Scientist: What is the target, and where does the binder sit on it?

Colleague: It is a DUF4440 domain-containing protein from Panagrolaimus, or possibly one domain of it. The site is a largely hydrophobic face of strands with charged residues around its rim, covered by two helices of a 79-residue minibinder. All structures here are computed, and each change in binding is a model's judgment of the interface, not a measurement.

Scientist: The target sequence is: MTFSKEEAEKVKKHFHDETMKYFMAKDVKGLTSLYHPDAVLIHQGKWCAYGTDEISKKNEEIVNMTWDFDIKEVSTEATGDGKFVVHKSEFTGKQDPSKKGWFAQIYMKGEDGKYLIVHDIFSM

The starting binder is: MKTIVFDPEFQIKIFKLLLELLEELGISSDAIEKFILNHSKFFKKIRKNGKKEFDAEDYLKFFNVKDEVIIERLLKLLE

Here is the predicted structure of the unmutated complex.
Amino acid sequence: MTFSKEEAEKVKKHFHDETMKYFMAKDVKGLTSLYHPDAVLIHQGKWCAYGTDEISKKNEEIVNMTWDFDIKEVSTEATGDGKFVVHKSEFTGKQDPSKKGWFAQIYMKGEDGKYLIVHDIFSM
Amino acid sequence: MKTIVFDPEFQIKIFKLLLELLEELGISSDAIEKFILNHSKFFKKIRKNGKKEFDAEDYLKFFNVKDEVIIERLLKLLE
Repeated sequence: MTFSKEEAEKVKKHFHDETMKYFMAKDVKGLTSLYHPDAVLIHQGKWCAYGTDEISKKNEEIVNMTWDFDIKEVSTEATGDGKFVVHKSEFTGKQDPSKKGWFAQIYMKGEDGKYLIVHDIFSM
Repeated sequence: MKTIVFDPEFQIKIFKLLLELLEELGISSDAIEKFILNHSKFFKKIRKNGKKEFDAEDYLKFFNVKDEVIIERLLKLLE
């Protein structure tokens, strides 16, 4: 059975909901727990963080951002075996439309069936 | 042999390569997983040692990439 679009959207919804929850709570540990220990977080043109130790330090800065954006899904796709799900979105400031950017995330299914973020890139 | 500057622009190129590889029918998910994780481990090691550049040959040797499509794409990217 091929991994469906609906199943891919469920994986993406999980990460969206958990990310928003941890963002609103300013929970650095929670936000970082969504990442694989060897994940890469990229701020296009600015910096890279390799692994959860470096990602956690970046998340200390990120959780203090004001979340005031409209998010538009561009795509959510999965490999046929469901091992990888790729999600791409664009975002625009609700009060300042000139504040816009995009992000993309790759979720990888582990041996326990749990997905973690292995690659995360954003531009703003 | 080129010395590649360690920066976010290179990591964007790697990310774009990953997207291409995920669309390729002939590349196993296990090969892609190995690439993703070993890529990060290599750069964690480089940063731990305080380096800002690396040797392309050392990068390729580190995770002993055996998939011919991945090797070909990496060589073009490292050009």

What happens when binder arginine 47, in the second helix, goes to tyrosine?

Colleague: That mutant comes out behind in the prediction. Arg47 forms a salt bridge with target Glu54, lies against Tyr50 and hydrogen-bonds to the Cys48 backbone. Tyrosine merely rests on Glu54, suggesting that a neutral ring is a poor substitute for a flexible, positive side chain here.

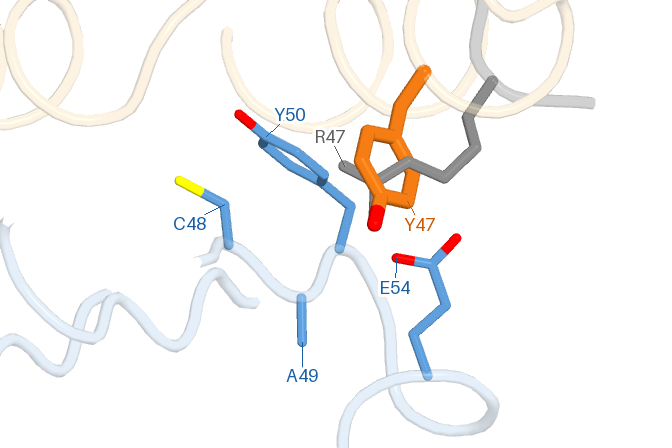
Arginine 47 to tyrosine, with the old side chain gray, the new one orange, and target Cys48, Tyr50 and Glu54 blue. Only one of the repeated predictions is pictured each time, with dashes for its possible hydrogen bonds; the text follows the consensus of the predictions, so the two can differ.

Scientist: And phenylalanine 6 to isoleucine, in a binder loop?

Colleague: Predicted binding is about the same, so the starting design remains the running best. Phe6 leans on target Tyr50, while isoleucine hardly reaches it, so that ring contact seems to contribute little.

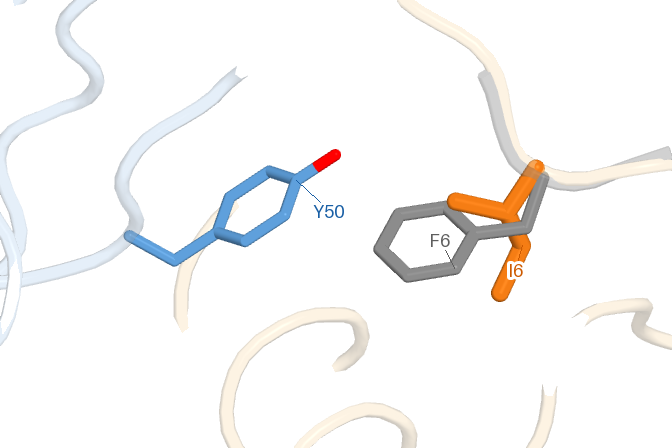
Phenylalanine 6 to isoleucine, beside target Tyr50.

Scientist: What about leucine 37 to isoleucine with phenylalanine 43 to asparagine, both in the second helix?

Colleague: The pair is predicted to improve binding and becomes the running best. Leu37 sits against target His36 and Met108, which Ile37 only grazes; Asn43 keeps phenylalanine's contact with target Tyr50. Elsewhere, binder Leu19 reaches target Ile106, and binder Lys44 hydrogen-bonds to the target's Pro37 backbone, though other contacts go. The helices may settle better, but neither edit can take the credit alone.

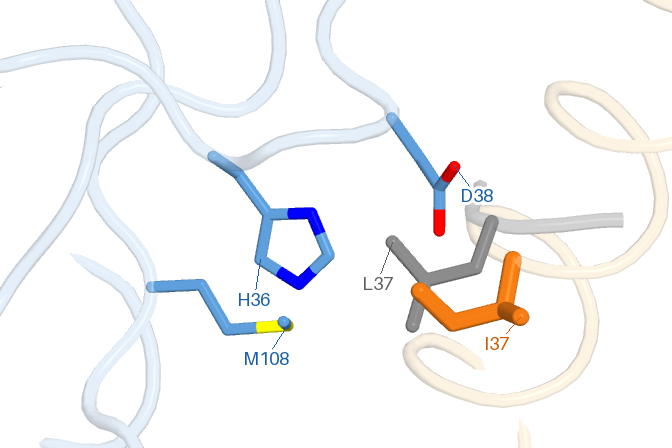
Leucine 37 to isoleucine, near target His36, Asp38 and Met108.

Scientist: How does glutamate 33 to aspartate fare, in the same helix?

Colleague: It gives a large predicted loss. Both acids form a salt bridge with target Lys83, but aspartate, one carbon shorter, loses touch with target Met108. Charge alone is apparently not enough.

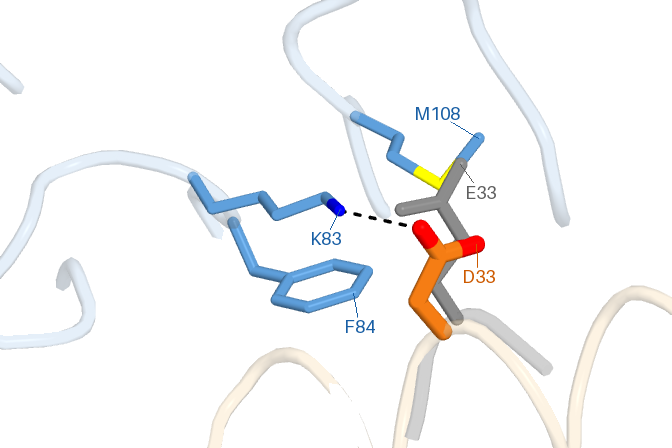
Glutamate 33 to aspartate, with target Lys83, Phe84 and Met108.

Scientist: In the first helix, what does isoleucine 12 to threonine do?

Colleague: It comes out ahead in the prediction, and Thr12 joins Ile37 and Asn43 in the running best. Isoleucine touches target Gln44 and Ile121; threonine keeps only Ile121. Meanwhile binder Phe15 gains target Ile42 and Asp120, and binder Ser40 hydrogen-bonds to the side chain of target Asp38. The smaller residue may let the nearby ring settle onto the strands.

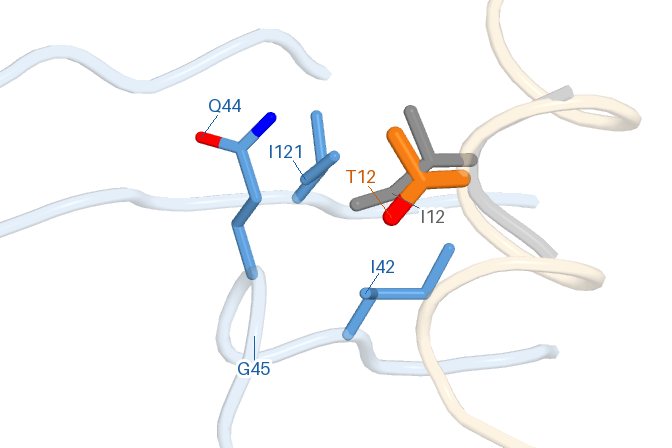
Isoleucine 12 to threonine, among target Ile42, Gln44 and Ile121.

Scientist: Suppose we combine threonine 12 to aspartate with arginine 47 to glutamine.

Colleague: That is predicted to impair binding greatly. Asp12 leaves target Ile121 for a hydrogen bond with Gln44, and binder Phe15 loses target Ile42. Gln47 replaces the salt bridge to target Glu54 with a hydrogen bond. Either lost hydrophobic contact or lost charge pairing could be responsible.

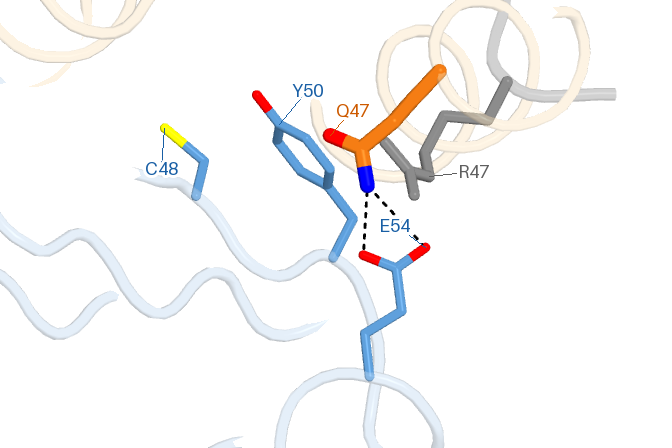
Arginine 47 to glutamine, near target Cys48, Tyr50 and Glu54.

Scientist: And proline 8 to aspartate with leucine 18 to valine, in the first helix?

Colleague: The mutant falls behind in the prediction. Pro8 rests on target Trp47 and Cys48; aspartate gives up Cys48 and hydrogen-bonds to the Gly45 backbone. Val18 keeps target Ile106 but misses His119, which leucine reaches. Both edits remove packing, so either may contribute.

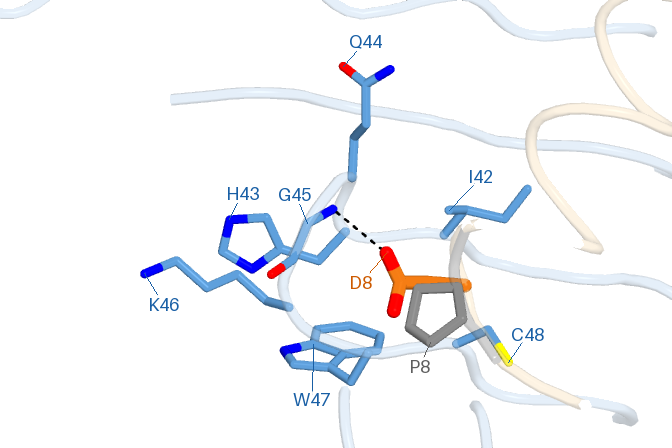
Proline 8 to aspartate, beside target Gly45, Trp47 and Cys48.

Scientist: What does glutamate 33 to aspartate do now that the binder carries Thr12?

Colleague: Again the predicted loss is large. Asp33 holds the salt bridge to target Lys83 and touches Phe84, but loses glutamate's packing against Lys83 and Met108. The repeat supports the idea that side-chain length matters here.

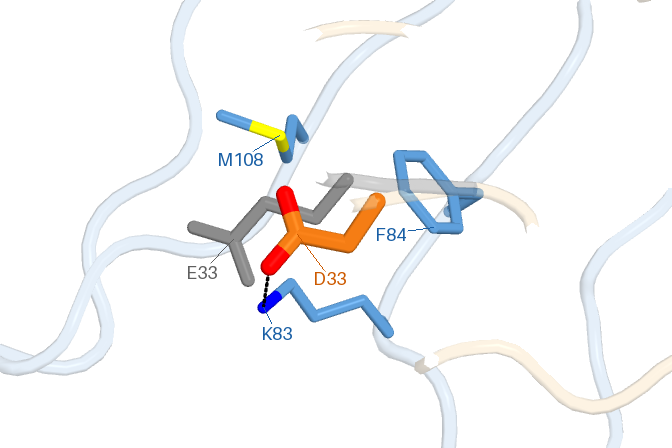
Glutamate 33 to aspartate, near target Lys83, Phe84 and Met108.

Scientist: What about glutamate 23 to lysine, in the first helix?

Colleague: It comes out level in the prediction and is not kept. A salt bridge with target Lys88 gives way to neighbouring positive charges, which would normally be unfavorable. The contacts don't explain the tolerance.

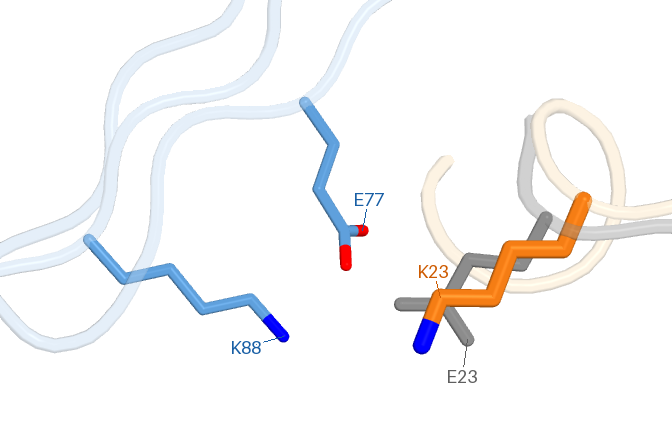
Glutamate 23 to lysine, with target Glu77 and Lys88.

Scientist: And proline 8 to aspartate with glutamine 11 to asparagine, in that same helix?

Colleague: Together they come out far behind in the prediction. Asp8 again trades target Cys48 for the Gly45 backbone. Asn11 retains glutamine's contacts with target Ile42, Cys48 and Tyr50, including the Tyr50 hydrogen bond. A shorter amide might hold these less comfortably, but its effect is not isolated.

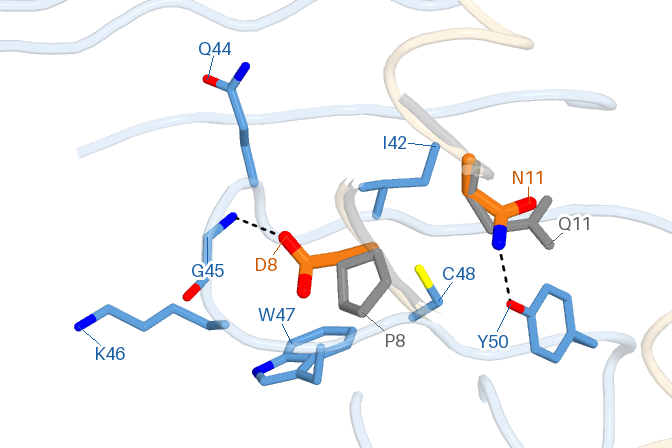
Proline 8 to aspartate and glutamine 11 to asparagine, with target Ile42, Gly45, Trp47, Cys48 and Tyr50.

Scientist: How about phenylalanine 10 to tyrosine, also in the first helix?

Colleague: It is predicted to impair binding sharply. Neither ring makes a lasting contact with the target, yet binder Pro8 loses target Cys48, and binder Phe15 loses target Ile42 and Asp120. The added hydroxyl may act indirectly, by changing how the helix sits.

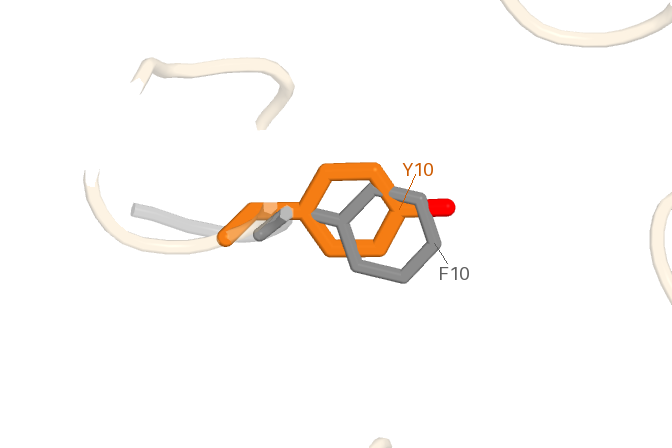
Phenylalanine 10 to tyrosine, with no target residue close enough to draw.

Scientist: In the second helix, what comes of serine 40 to histidine?

Colleague: Predicted binding is essentially unchanged, so serine stays. Ser40 hydrogen-bonds to the side chain of target Asp38; histidine bonds to its backbone and to target His119. One polar arrangement seems to substitute for the other.

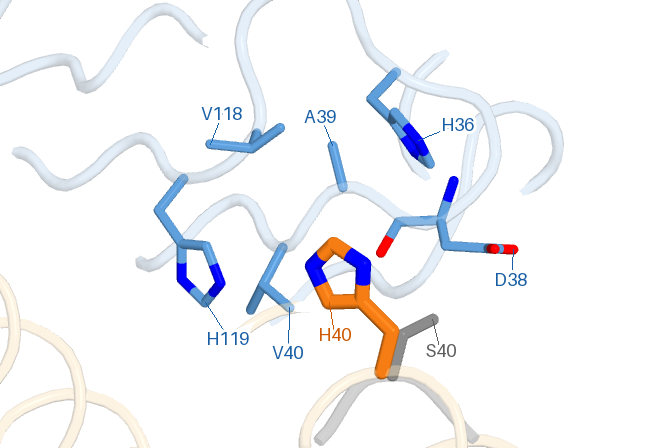
Serine 40 to histidine, near target Asp38 and His119.

Scientist: And glutamine 11 to tyrosine?

Colleague: That brings a large predicted loss. The ring lies on target Val40, Ile42 and Cys48, but glutamine's packing and hydrogen bond with target Tyr50 vanish. Binder Phe6 loses that tyrosine too. This spot appears to suit a slender amide better than a bulky ring.

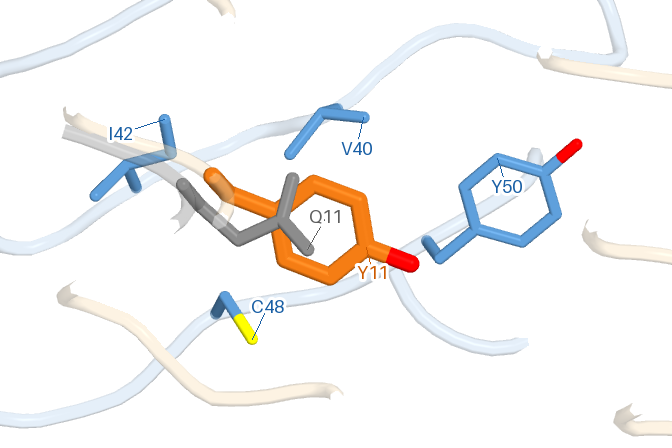
Glutamine 11 to tyrosine, among target Val40, Ile42, Cys48 and Tyr50.

Scientist: What if phenylalanine 6 to methionine accompanies glutamine 11 to asparagine?

Colleague: The prediction puts that mutant behind. Met6 only brushes target Tyr50, Asn11 keeps glutamine's partners, and binder Ser40 loses its hydrogen bond to target Asp38. Since isoleucine is tolerated at position 6, asparagine is the likelier cause, though that is an inference.

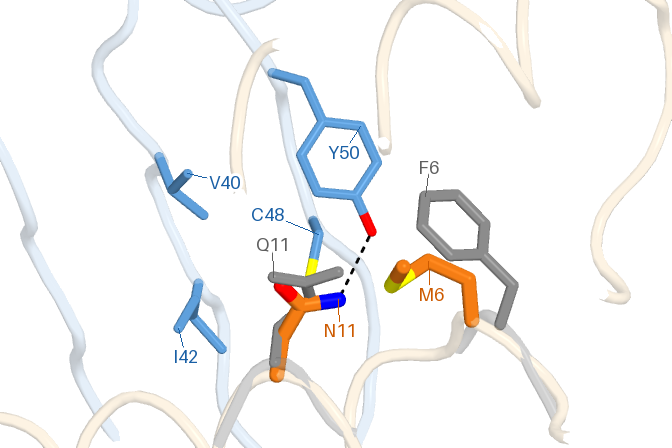
Glutamine 11 to asparagine and phenylalanine 6 to methionine, with target Ile42, Cys48 and Tyr50.

Scientist: And glutamine 11 to asparagine with glutamate 33 to aspartate?

Colleague: The predicted loss is large. Asn11 still hydrogen-bonds to target Tyr50 but no longer packs against it. Asp33 keeps both target Lys83 and Met108 this time, so a missing Met108 contact cannot explain every aspartate mutant. Shorter side chains may reach the same partners with poorer geometry.

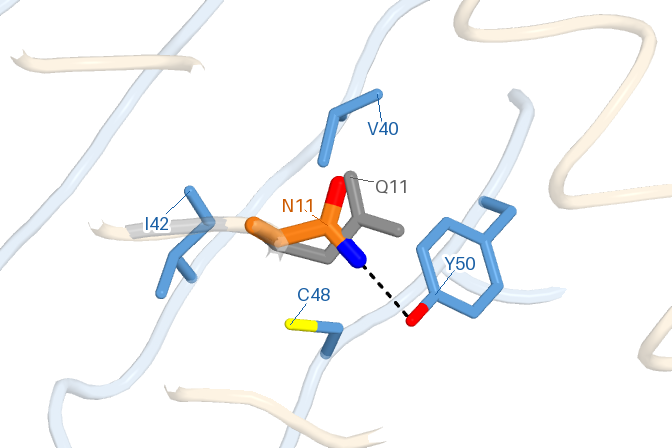
Glutamine 11 to asparagine, beside target Ile42, Cys48 and Tyr50.

Scientist: How do serine 40 to asparagine and arginine 47 to lysine fare together?

Colleague: They come out about even with the running best in the prediction and are not carried forward. Asn40, like histidine, hydrogen-bonds to the target's Asp38 backbone and His119. Lys47 preserves arginine's contact with target Tyr50 and salt bridge with Glu54, consistent with either positive residue serving.

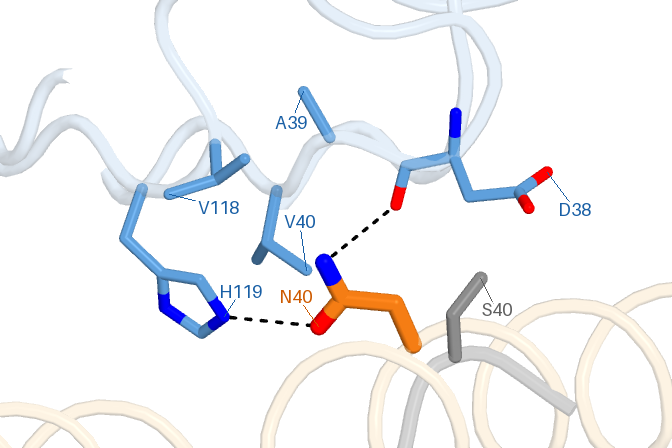
Serine 40 to asparagine, near target Asp38 and His119.

Scientist: What about glutamine 11 to isoleucine with glutamate 33 to glutamine?

Colleague: This mutant lands far behind in the prediction. Ile11 keeps the packing but cannot hydrogen-bond to target Tyr50. Gln33 still reaches target Met108, but its link to Lys83 is now a hydrogen bond instead of a salt bridge. Either polar change could matter.

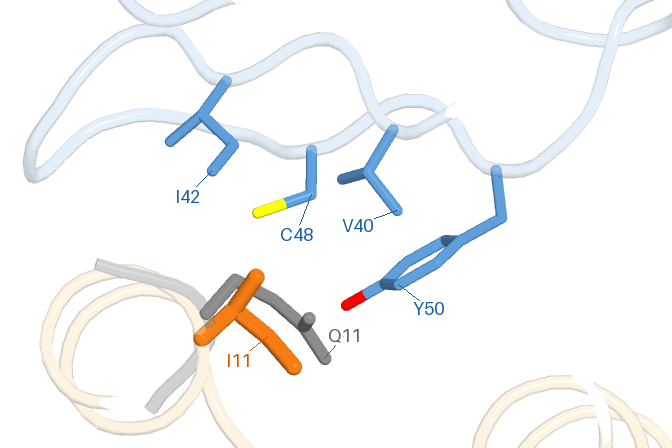
Glutamine 11 to isoleucine, among target Ile42, Cys48 and Tyr50.

Scientist: Which design is best overall?

Colleague: The one carrying isoleucine 12 to threonine, leucine 37 to isoleucine and phenylalanine 43 to asparagine. It comes out far ahead of the start in the prediction, with a confidently modelled interface.

Its sequence is: MKTIVFDPEFQTKIFKLLLELLEELGISSDAIEKFIINHSKFNKKIRKNGKKEFDAEDYLKFFNVKDEVIIERLLKLLE

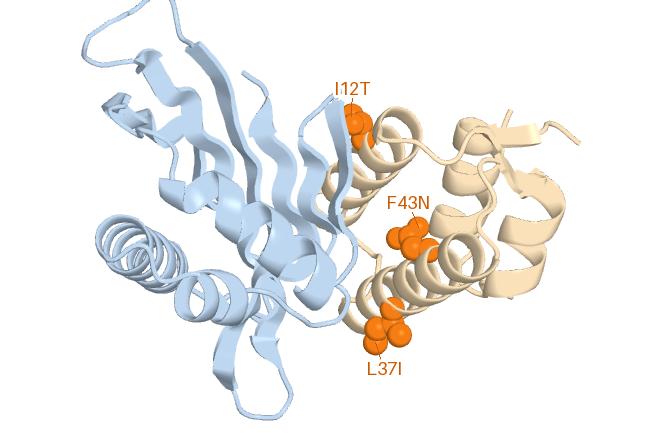
The final complex, with the target pale blue, the binder pale orange and side chains that differ from the start as orange spheres.

Scientist: So what does this target want from a binder?

Colleague: The predictions favor a hydrophobic centre with well-fitted polar side chains around it. Binder Phe15, Leu18, Leu19, Leu22, Ile32 and Ile36 cover the strands around target Phe84, Ile106 and Ile121, although none is varied alone. Around them, the favored binder residues are Gln11, hydrogen-bonding to target Tyr50; Glu33, spanning target Lys83 and Met108; and a positive residue at 47, facing target Glu54. Threonine is preferred to isoleucine at 12, while Ile37 and Asn43 are supported only as a pair.

Binder positions 6, 23 and 40 tolerate some change. The predictions argue against replacing Gln11, shortening Glu33, removing the charge at 47 or adding a hydroxyl to Phe10. Aspartate at 8 or 12 also looks unfavorable, though it appears only alongside other edits.